# An antibody Fv against a bacterial DUF433 protein

An arginine stands out from a helix of our target, a bacterial DUF433 domain-containing protein, with more arginines and a tryptophan close by. Let's edit an antibody Fv modelled against this site.

The target sequence: MKVLHKTKHPYIVKVEGVCGGKPVVSGTRIPVWIIAGWLKQGYAPEQIKNEIYPTLSLAEIYHALSFYYENQEEIEQDIRYNNPSEEELARRARRWKKLSSLRSIDHEKGLP

The starting design: VH: QITLKESGPTLVKPTQTLTLTCTFSGFELIFLLRFISWIRQPPGKALEWLASIDPNDGKYYNPSLKSRLTVTKDTSKNQVVLTMTNMDPVDTATYYCARFDNDKFDYWGQGTLVTVSS VL: DIQMTQSPSSLSTSVGDRVTITCRASQDIENYLAWYQQKPGKAPKLLIYDADKLESGVASRFSGSGSGTDFTFTISSLQPEDVATYFCQQADTYPFTFGQGTKLEIK

Co-folded model of the target and the binder:
């Protein structure tokens, strides 16, 4: 069983072995630093939900951003260490929109 | 250290279903435009992309094989599973698990040879 | 599907020579093209991405150029360890497709 460390933010935890123990959205492997990275690229929280991480709730996204603003030095360090440049993030978003539009829909294959 | 490794049967009879597992480590499947992909190579022939799965459980299949392929993932185990139905001797190939990241296949497993014969 | 056609299919040359391999896409793929090296019994190894960008840790004698439909891969001075099959691959759209390969040998 992995060790879970709560933070004062309801949806933000640190889990041993998940993203190197960095702050993540609880129940996911999505770290705060990547959500902050998209915000720095000009994506509103609603766009982050609708275009990038549709499995996250807006509450989860806003808590991640709240954690970011309270811990900016730490999260900015994580961005520099792990995250691509702003240019690379923008490229990933453009290419993602094109390629993800071609994803398969399970009901077309008759799967539950 | 980034690694991917394929596991599964090496011999399959015609009409059977092939199930292959890719276990990966050294990276997280969290970036947009980072997919775990299956690619095969028949002996002496070109590589053929089969399927990919994205961080949001989006699935992408080669249209020529779509009805025979299923890709799934278990993020808690860092595993991606490919299932291919109705195997035929022409499907004999080395099957690779590879990471597609930012428009390139930058890390590959060693591959596993799957032979389809009676 | 986007067909990727490589030329030549095989090539035999000497250590120190300049090697050129071409790849043609059946439609415009901008610069979404990669080059891979594959040795017998091994997985492909990425050398070049975005048509002209060298992957980290790859020797500088390898280079790529081109855009649109016509692409070129170059080894500036062939080394003995460069004996392999080389593949281009388009990453513009699904299905991702590969060239048939160019087998490079030393005389």
């Amino acid at each position: 069983m992995k060790v879970l460390h709560k933070t004062k933010h309801p949806y933000i935890v640190k889990v041993e072995g998940v993203c190197g123990g960095k702050p993540v959205v609880s129940g996911t492997r999505i770290p705060v630093w990547i959500i902050a990275g998209w915000l720095k690229q000009g994506y509103a929280p609603e766009q982050i939900k609708n275009e990038i991480y549709p499995t996250l709730s807006l509450a989860e996204i806003y808590h991640a951003l709240s954690f970011y603003y309270e811990n900016q030095e730490e999260i900015e360090q994580d961005i520099r260490y792990n995250n691509p440049s702003e240019e690379e993030l923008a490229r990933r978003a453009r290419r993602w929109k094109k390629l993800s539009s071609l994803r398969s829909i399970d009901h077309e294959k008759g799967l539950p | 250290q980034i690694t991917l490794k394929e596991s599964g049967p090496t011999l399959v009879k015609p009409t059977q279903t092939l199930t292959l597992t890719c276990t990966f480590s050294g990276f997280e499947l969290i970036f947009l435009l980072r997919f775990i992909s299956w690619i095969r190579q028949p002996p002496g022939k070109a590589l053929e992309w089969l399927a990919s799965i994205d961080p949001n459980d989006g699935k992408y299949y080669n249209p020529s094989l779509k009805s025979r392929l299923t890709v799934t993932k278990d993020t808690s185990k860092n595993q991606v599973v490919l299932t291919m139905t109705n195997m035929d001797p022409v499907d004999t190939a080395t099957y690779y698990c590879a990471r597609f990241d930012n428009d390139k296949f930058d890390y590959w497993g060693q591959g596993t040879l799957v032979t389809v014969s009676s | 599907d986007i067909q990727m056609t490589q030329s030549p299919s095989s090539l035999s040359t000497s250590v120190g020579d300049r090697v050129t391999i071409t790849c043609r896409a059946s439609q415009d793929i901008e610069n979404y093209l990669a080059w891979y090296q594959q040795k017998p019994g091994k997985a492909p190894k990425l050398l070049i991405y975005d048509a002209d960008k060298l992957e980290s840790g790859v020797a500088s004698r390898f280079s790529g150029s081109g855009s649109g439909t016509d692409f070129t891969f170059t080894i500036s001075s062939l080394q003995p360890e460069d004996v392999a099959t080389y593949f281009c691959q388009q990453a513009d759209t699904y299905p991702f497709t590969f060239g048939q390969g160019t087998k490079l040998e030393i005389k």

All structures and binding outcomes here are computational estimates, and none has been measured. Numbering runs sequentially along each chain. Binder residues carry VH or VL, and bare residue names belong to the target. Each trial edits the parent sequence, our best design so far, and only an improvement is carried forward.

## The heavy-chain loops and their neighbours

We begin with VH N102L, which is a poorer predicted binder. This CDR-H3 asparagine hydrogen-bonds to E88 and rests against R92. Leucine has no polar group to offer such charged neighbours, but the edited complex cannot be modelled reliably, so that explanation is tentative.

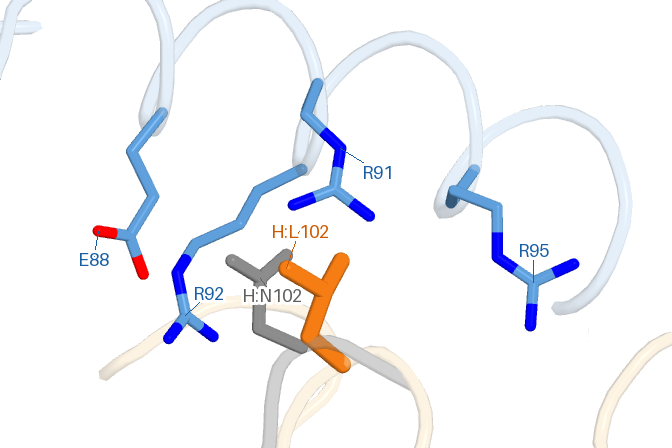
VH N102L beside E88 and R92, with the old side chain gray, the new one orange and target residues blue. The close-ups each come from a single predicted structure, whose polar contacts are dashed; the description keeps to bonds found in a majority of the models.

VH F31W, in CDR-H1, is about level by the score. Phenylalanine lies against W33, I34, P84 and R92, and tryptophan extends that reach to L89. Elsewhere, VH P55 meets W96 and VH K59 loses its salt bridge to D106. The larger ring brings no apparent net benefit.

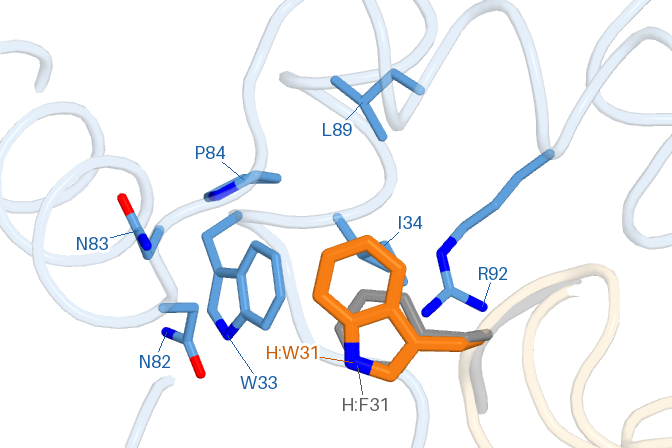
VH F31W among W33, I34, P84, L89 and R92.

With VH Y60N we get a comparable predicted binder. The CDR-H2 tyrosine covers S100, L102 and R103, while asparagine touches only R103. Other contacts shift too, including a new salt bridge from VL E30 to K98, so the ring seems dispensable or its loss is offset.

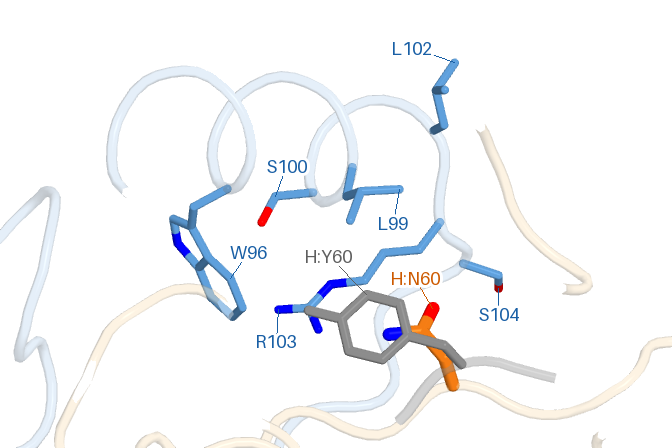
VH Y60N near S100, L102 and R103.

Next door, VH K59Q also leaves the score essentially unchanged. Neutral glutamine gives up the salt bridge to D106 but keeps the backbone hydrogen bond with S104. That charge pair probably contributes little.

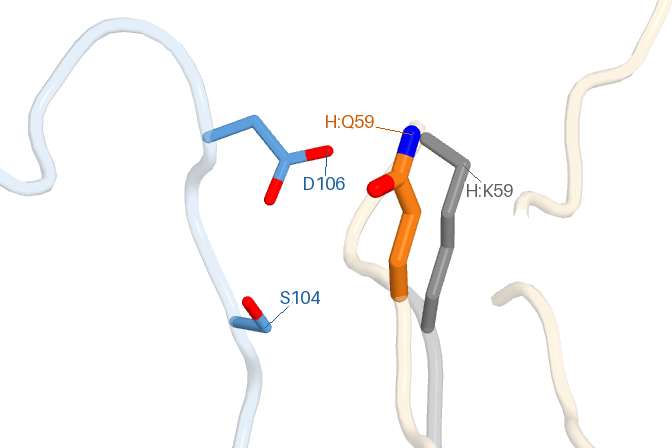
VH K59Q with S104 and D106.

VL Y32W is inferior by the score. The CDR-L1 tyrosine leans on R95, whereas the tryptophan variant yields no dependable pose. Its larger ring may be hard to accommodate, though we have no new contacts to check.

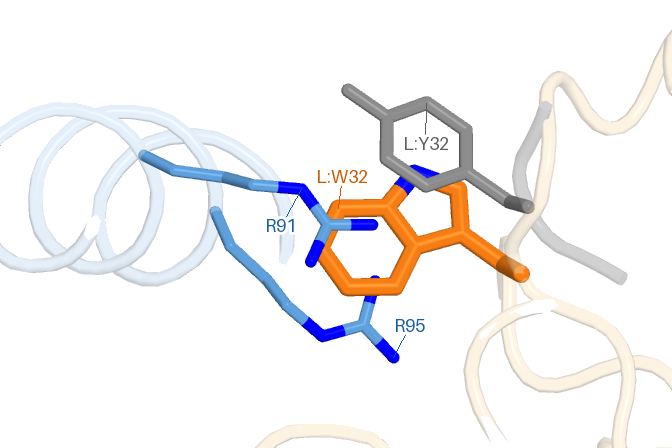
VL Y32W beside R91 and R95.

Back in CDR-H1, VH F35I makes a similar predicted binder. Phenylalanine touches W96, and isoleucine finds no consistent partner. However, VH P55 and VH N56 now meet W96, perhaps making up the difference.

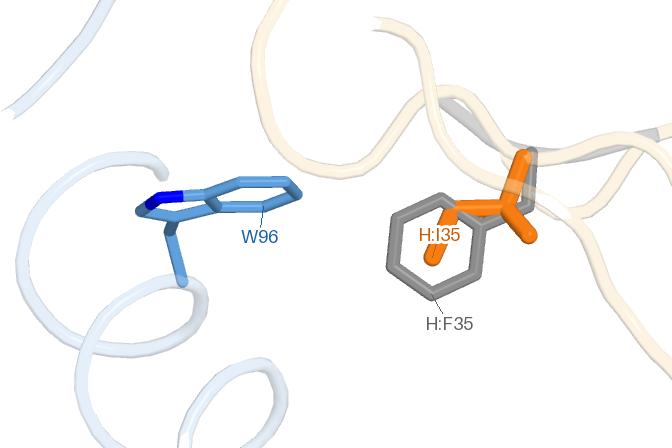
VH F35I next to W96.

## Around W96 and R92

VH P55H is a better predicted binder, and it becomes the parent sequence. Proline at this CDR-H2 position makes no lasting contact. Histidine settles against Y53 and W96 and hydrogen-bonds to the backbone of I52. Meanwhile, VH L32 gains packing against R92 and A93, and VH T75 takes over from VH I30 against R29. A ring that can also hydrogen-bond plausibly suits this mix of aromatic side chains and accessible backbone.

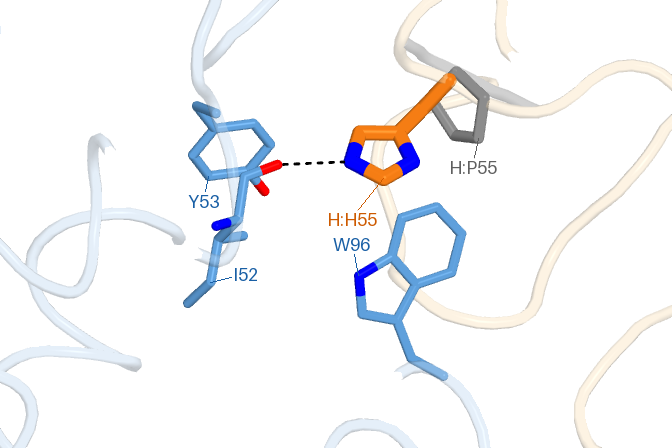
VH P55H with I52, Y53 and W96.

VH D101Y proves far inferior by the score. The CDR-H3 aspartate forms a salt bridge with R92, and with tyrosine no trustworthy arrangement emerges. Notice that the binder's own VH R34 lies near R92. The acid may ease repulsion between these positive charges, although tyrosine's bulk could also be responsible.

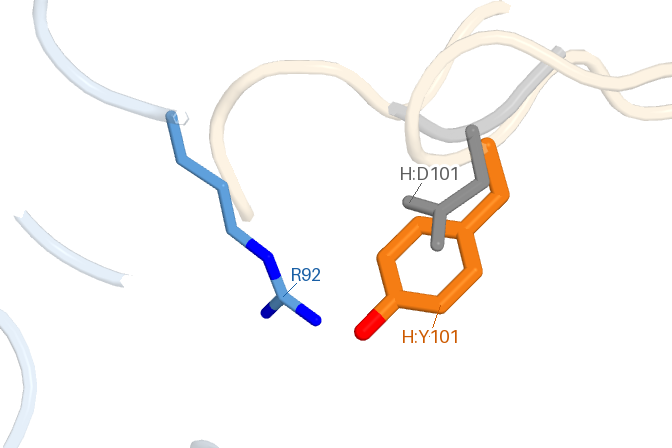
VH D101Y facing R92.

VH L32F gives a poorer predicted binder. Leucine nestles among W38, I52, R92, A93 and W96, with its backbone hydrogen-bonded to R92. Phenylalanine keeps all of those partners, so they alone don't explain the result. Its neighbours do change: VH F31 trades W33 for L89, and VH L33 loses L99. That hints that the ring displaces CDR-H1.

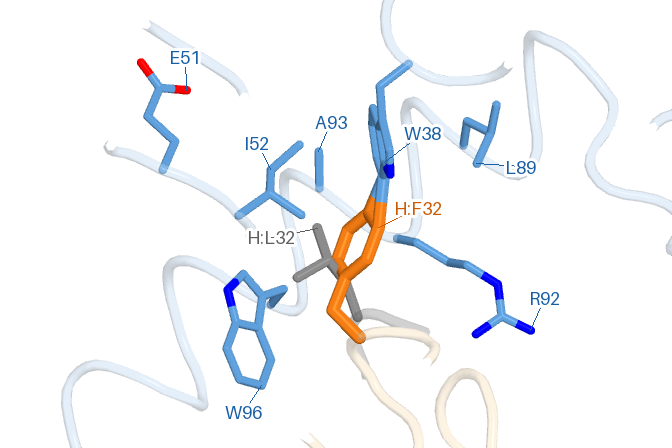
VH L32F among W38, I52, R92, A93 and W96.

VH F31Q is superior by the score and joins VH P55H in the parent sequence. Before the edit, phenylalanine touches W33, I34 and R92, of which glutamine retains only R92. More distant VH contacts with E108 and K109 disappear as well. These losses don't explain a gain. Perhaps a flexible polar side chain sits more comfortably beside R92 than either aromatic ring does.

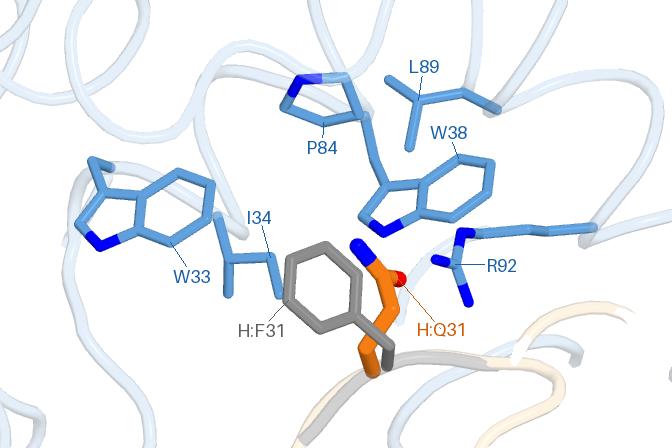
VH F31Q near W33, I34 and R92.

## The R91 and R95 face

In CDR-L3, VL A91E scores about the same as the parent sequence. Alanine and glutamate both hydrogen-bond to R95 through the backbone, and the added acid forms no salt bridge. VL F96 picks up L99, while VL D92 loses its backbone bond to R95. Simply placing a negative charge near an arginine does not appear to be enough.

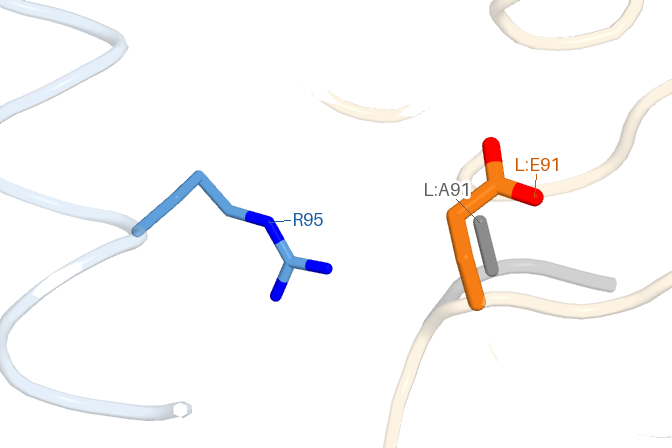
VL A91E beside R95.

VL Y32E is neither a better nor a poorer predicted binder. Glutamate keeps tyrosine's packing against R95 and adds salt bridges to R91 and R95. But VH D103 loses its own bridge to R95 and its packing against R91, so the acids may be competing for the same partners. An aromatic ring is evidently optional here.

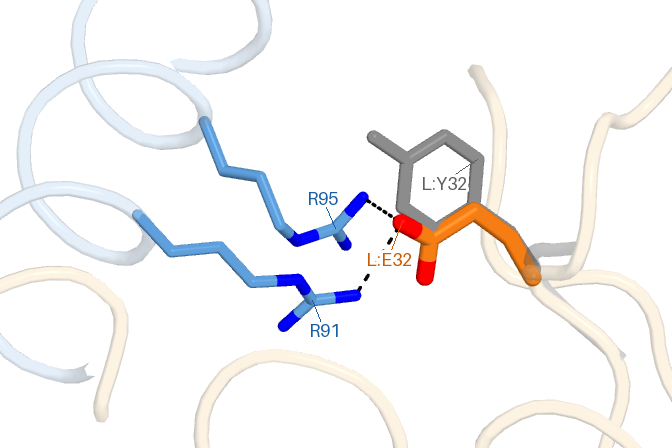
VL Y32E with R91 and R95.

VH D103S again comes out roughly even by the score. The aspartate packs and pairs its charge with R91 and R95, whereas serine only grazes R95. A backbone hydrogen bond to R95 appears at VH N102 as one vanishes at VL D92. However convincing those salt bridges look, the design seems able to do without them.

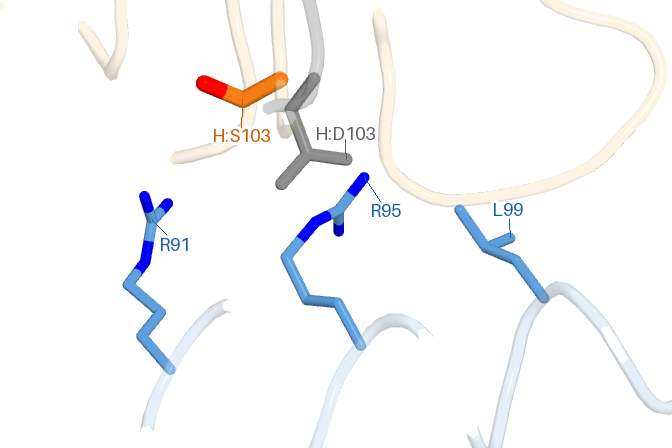
VH D103S near R91, R95 and L99.

At the same position, VH D103W is a poorer predicted binder. Tryptophan lies against R91, R95 and L99 without aspartate's salt bridges. Since serine sheds those bridges at no clear cost, the likelier trouble is the large ring itself.

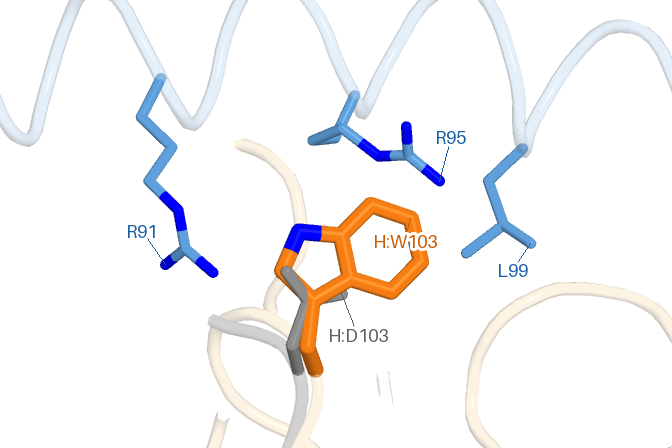
VH D103W near R91, R95 and L99.

## The aromatic patch and the adjoining helix

By the score, VH H55F is inferior. Phenylalanine preserves the packing against Y53 and W96, but cannot make histidine's hydrogen bond to the I52 backbone. Both proline and phenylalanine lack that bond and trail histidine, which suggests that the polar ring nitrogen matters.

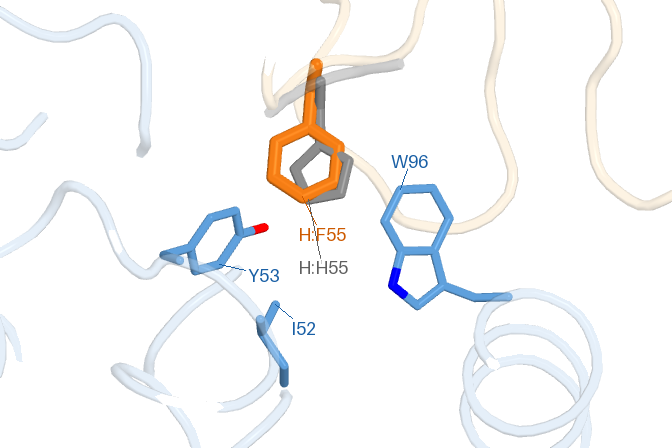
VH H55F with I52, Y53 and W96.

VH N102T yields a poorer predicted binder. In the current parent sequence, asparagine rests on R92 without its earlier bond to E88. Threonine hydrogen-bonds to R92 and, through its backbone, to R95. Yet VH Q31 loses touch with R92, VH L32 loses its backbone bond there, and VH D103 stops packing against R91. The branched side chain may win local bonds by unsettling its surroundings.

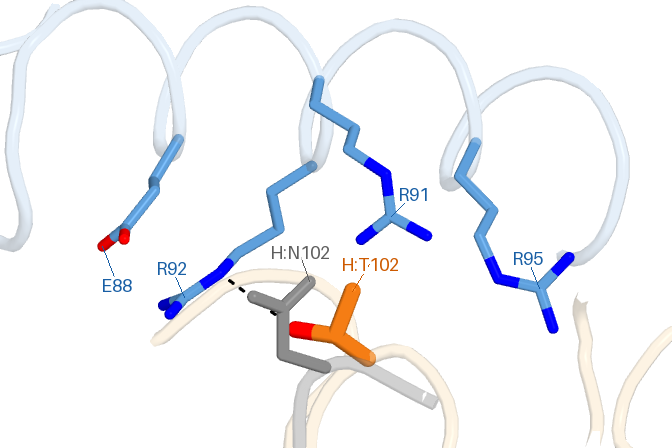
VH N102T among E88, R91, R92 and R95.

VH L32W is a far poorer predicted binder. Compared with leucine, tryptophan adds I34, G37 and L89 but leaves I52. VH H55 also loses its hydrogen bond to I52, while VH Q31 gains one to N83. From leucine to phenylalanine to tryptophan, the outcome worsens with size, as we would expect of a pocket with limited room.

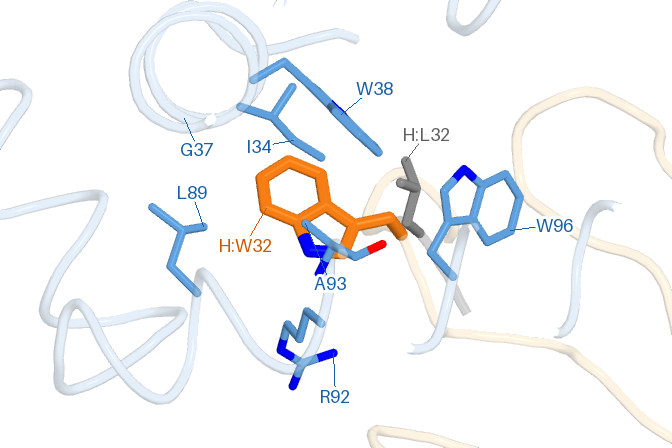
VH L32W among I34, G37, W38, L89, R92 and W96.

VH L33M is superior by the score, so we carry it forward. In the parent sequence, leucine touches R92 and R95. Methionine keeps both and reaches W96 and L99 as well. Its longer, unbranched side chain probably follows the helix surface more easily.

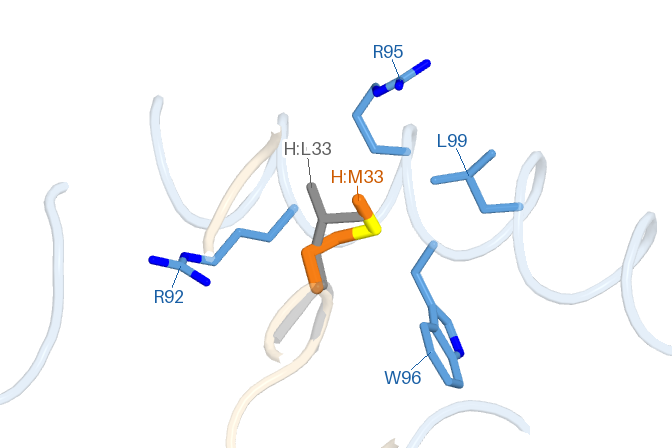
VH L33M along R92, R95, W96 and L99.

## The whole interface

The best design combines VH F31Q + VH L33M + VH P55H. It is a far better predicted binder than the starting design, and its interface is modelled with confidence.

Its sequence: VH: QITLKESGPTLVKPTQTLTLTCTFSGFELIQLMRFISWIRQPPGKALEWLASIDHNDGKYYNPSLKSRLTVTKDTSKNQVVLTMTNMDPVDTATYYCARFDNDKFDYWGQGTLVTVSS VL: DIQMTQSPSSLSTSVGDRVTITCRASQDIENYLAWYQQKPGKAPKLLIYDADKLESGVASRFSGSGSGTDFTFTISSLQPEDVATYFCQQADTYPFTFGQGTKLEIK

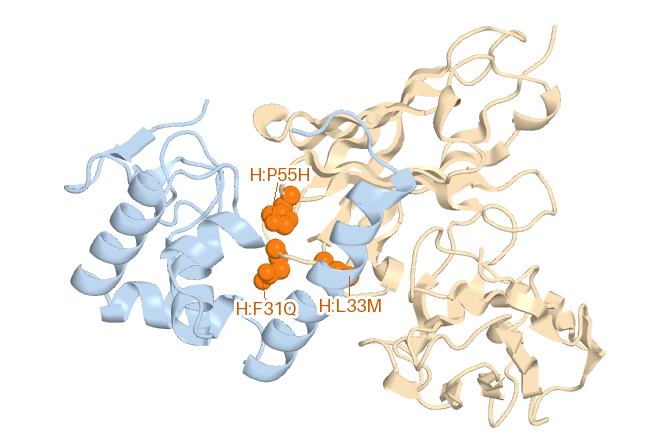
The final complex, with the target pale blue, the binder pale orange and the side chains changed from the start as orange spheres.

So what does this target want? Around W38, I52 and W96, the predictions favor a close fit: leucine at VH 32, flexible methionine at VH 33, and histidine at VH 55 to combine ring packing with a bond to the target's backbone. Around R92, they favor polar company, with an acid at VH 101, asparagine at VH 102 and glutamine at VH 31.

In the final model, VH E28 also pairs with R29, VL D50 with R91, and VL D92 with R95 and K98, though no trial tests these positions. Extra acids at VL 32 or VL 91 bring no predicted gain, and VH 35, VH 59, VH 60 and VH 103 each tolerate a smaller or uncharged replacement.

The predictions argue against aromatic rings at VH 32, tyrosine at VH 101, tryptophan at VH 103 or VL 32, leucine or threonine at VH 102, and a ring that cannot hydrogen-bond at VH 55. They favor side chains whose size and polarity suit their surroundings, even over those that touch more of the target.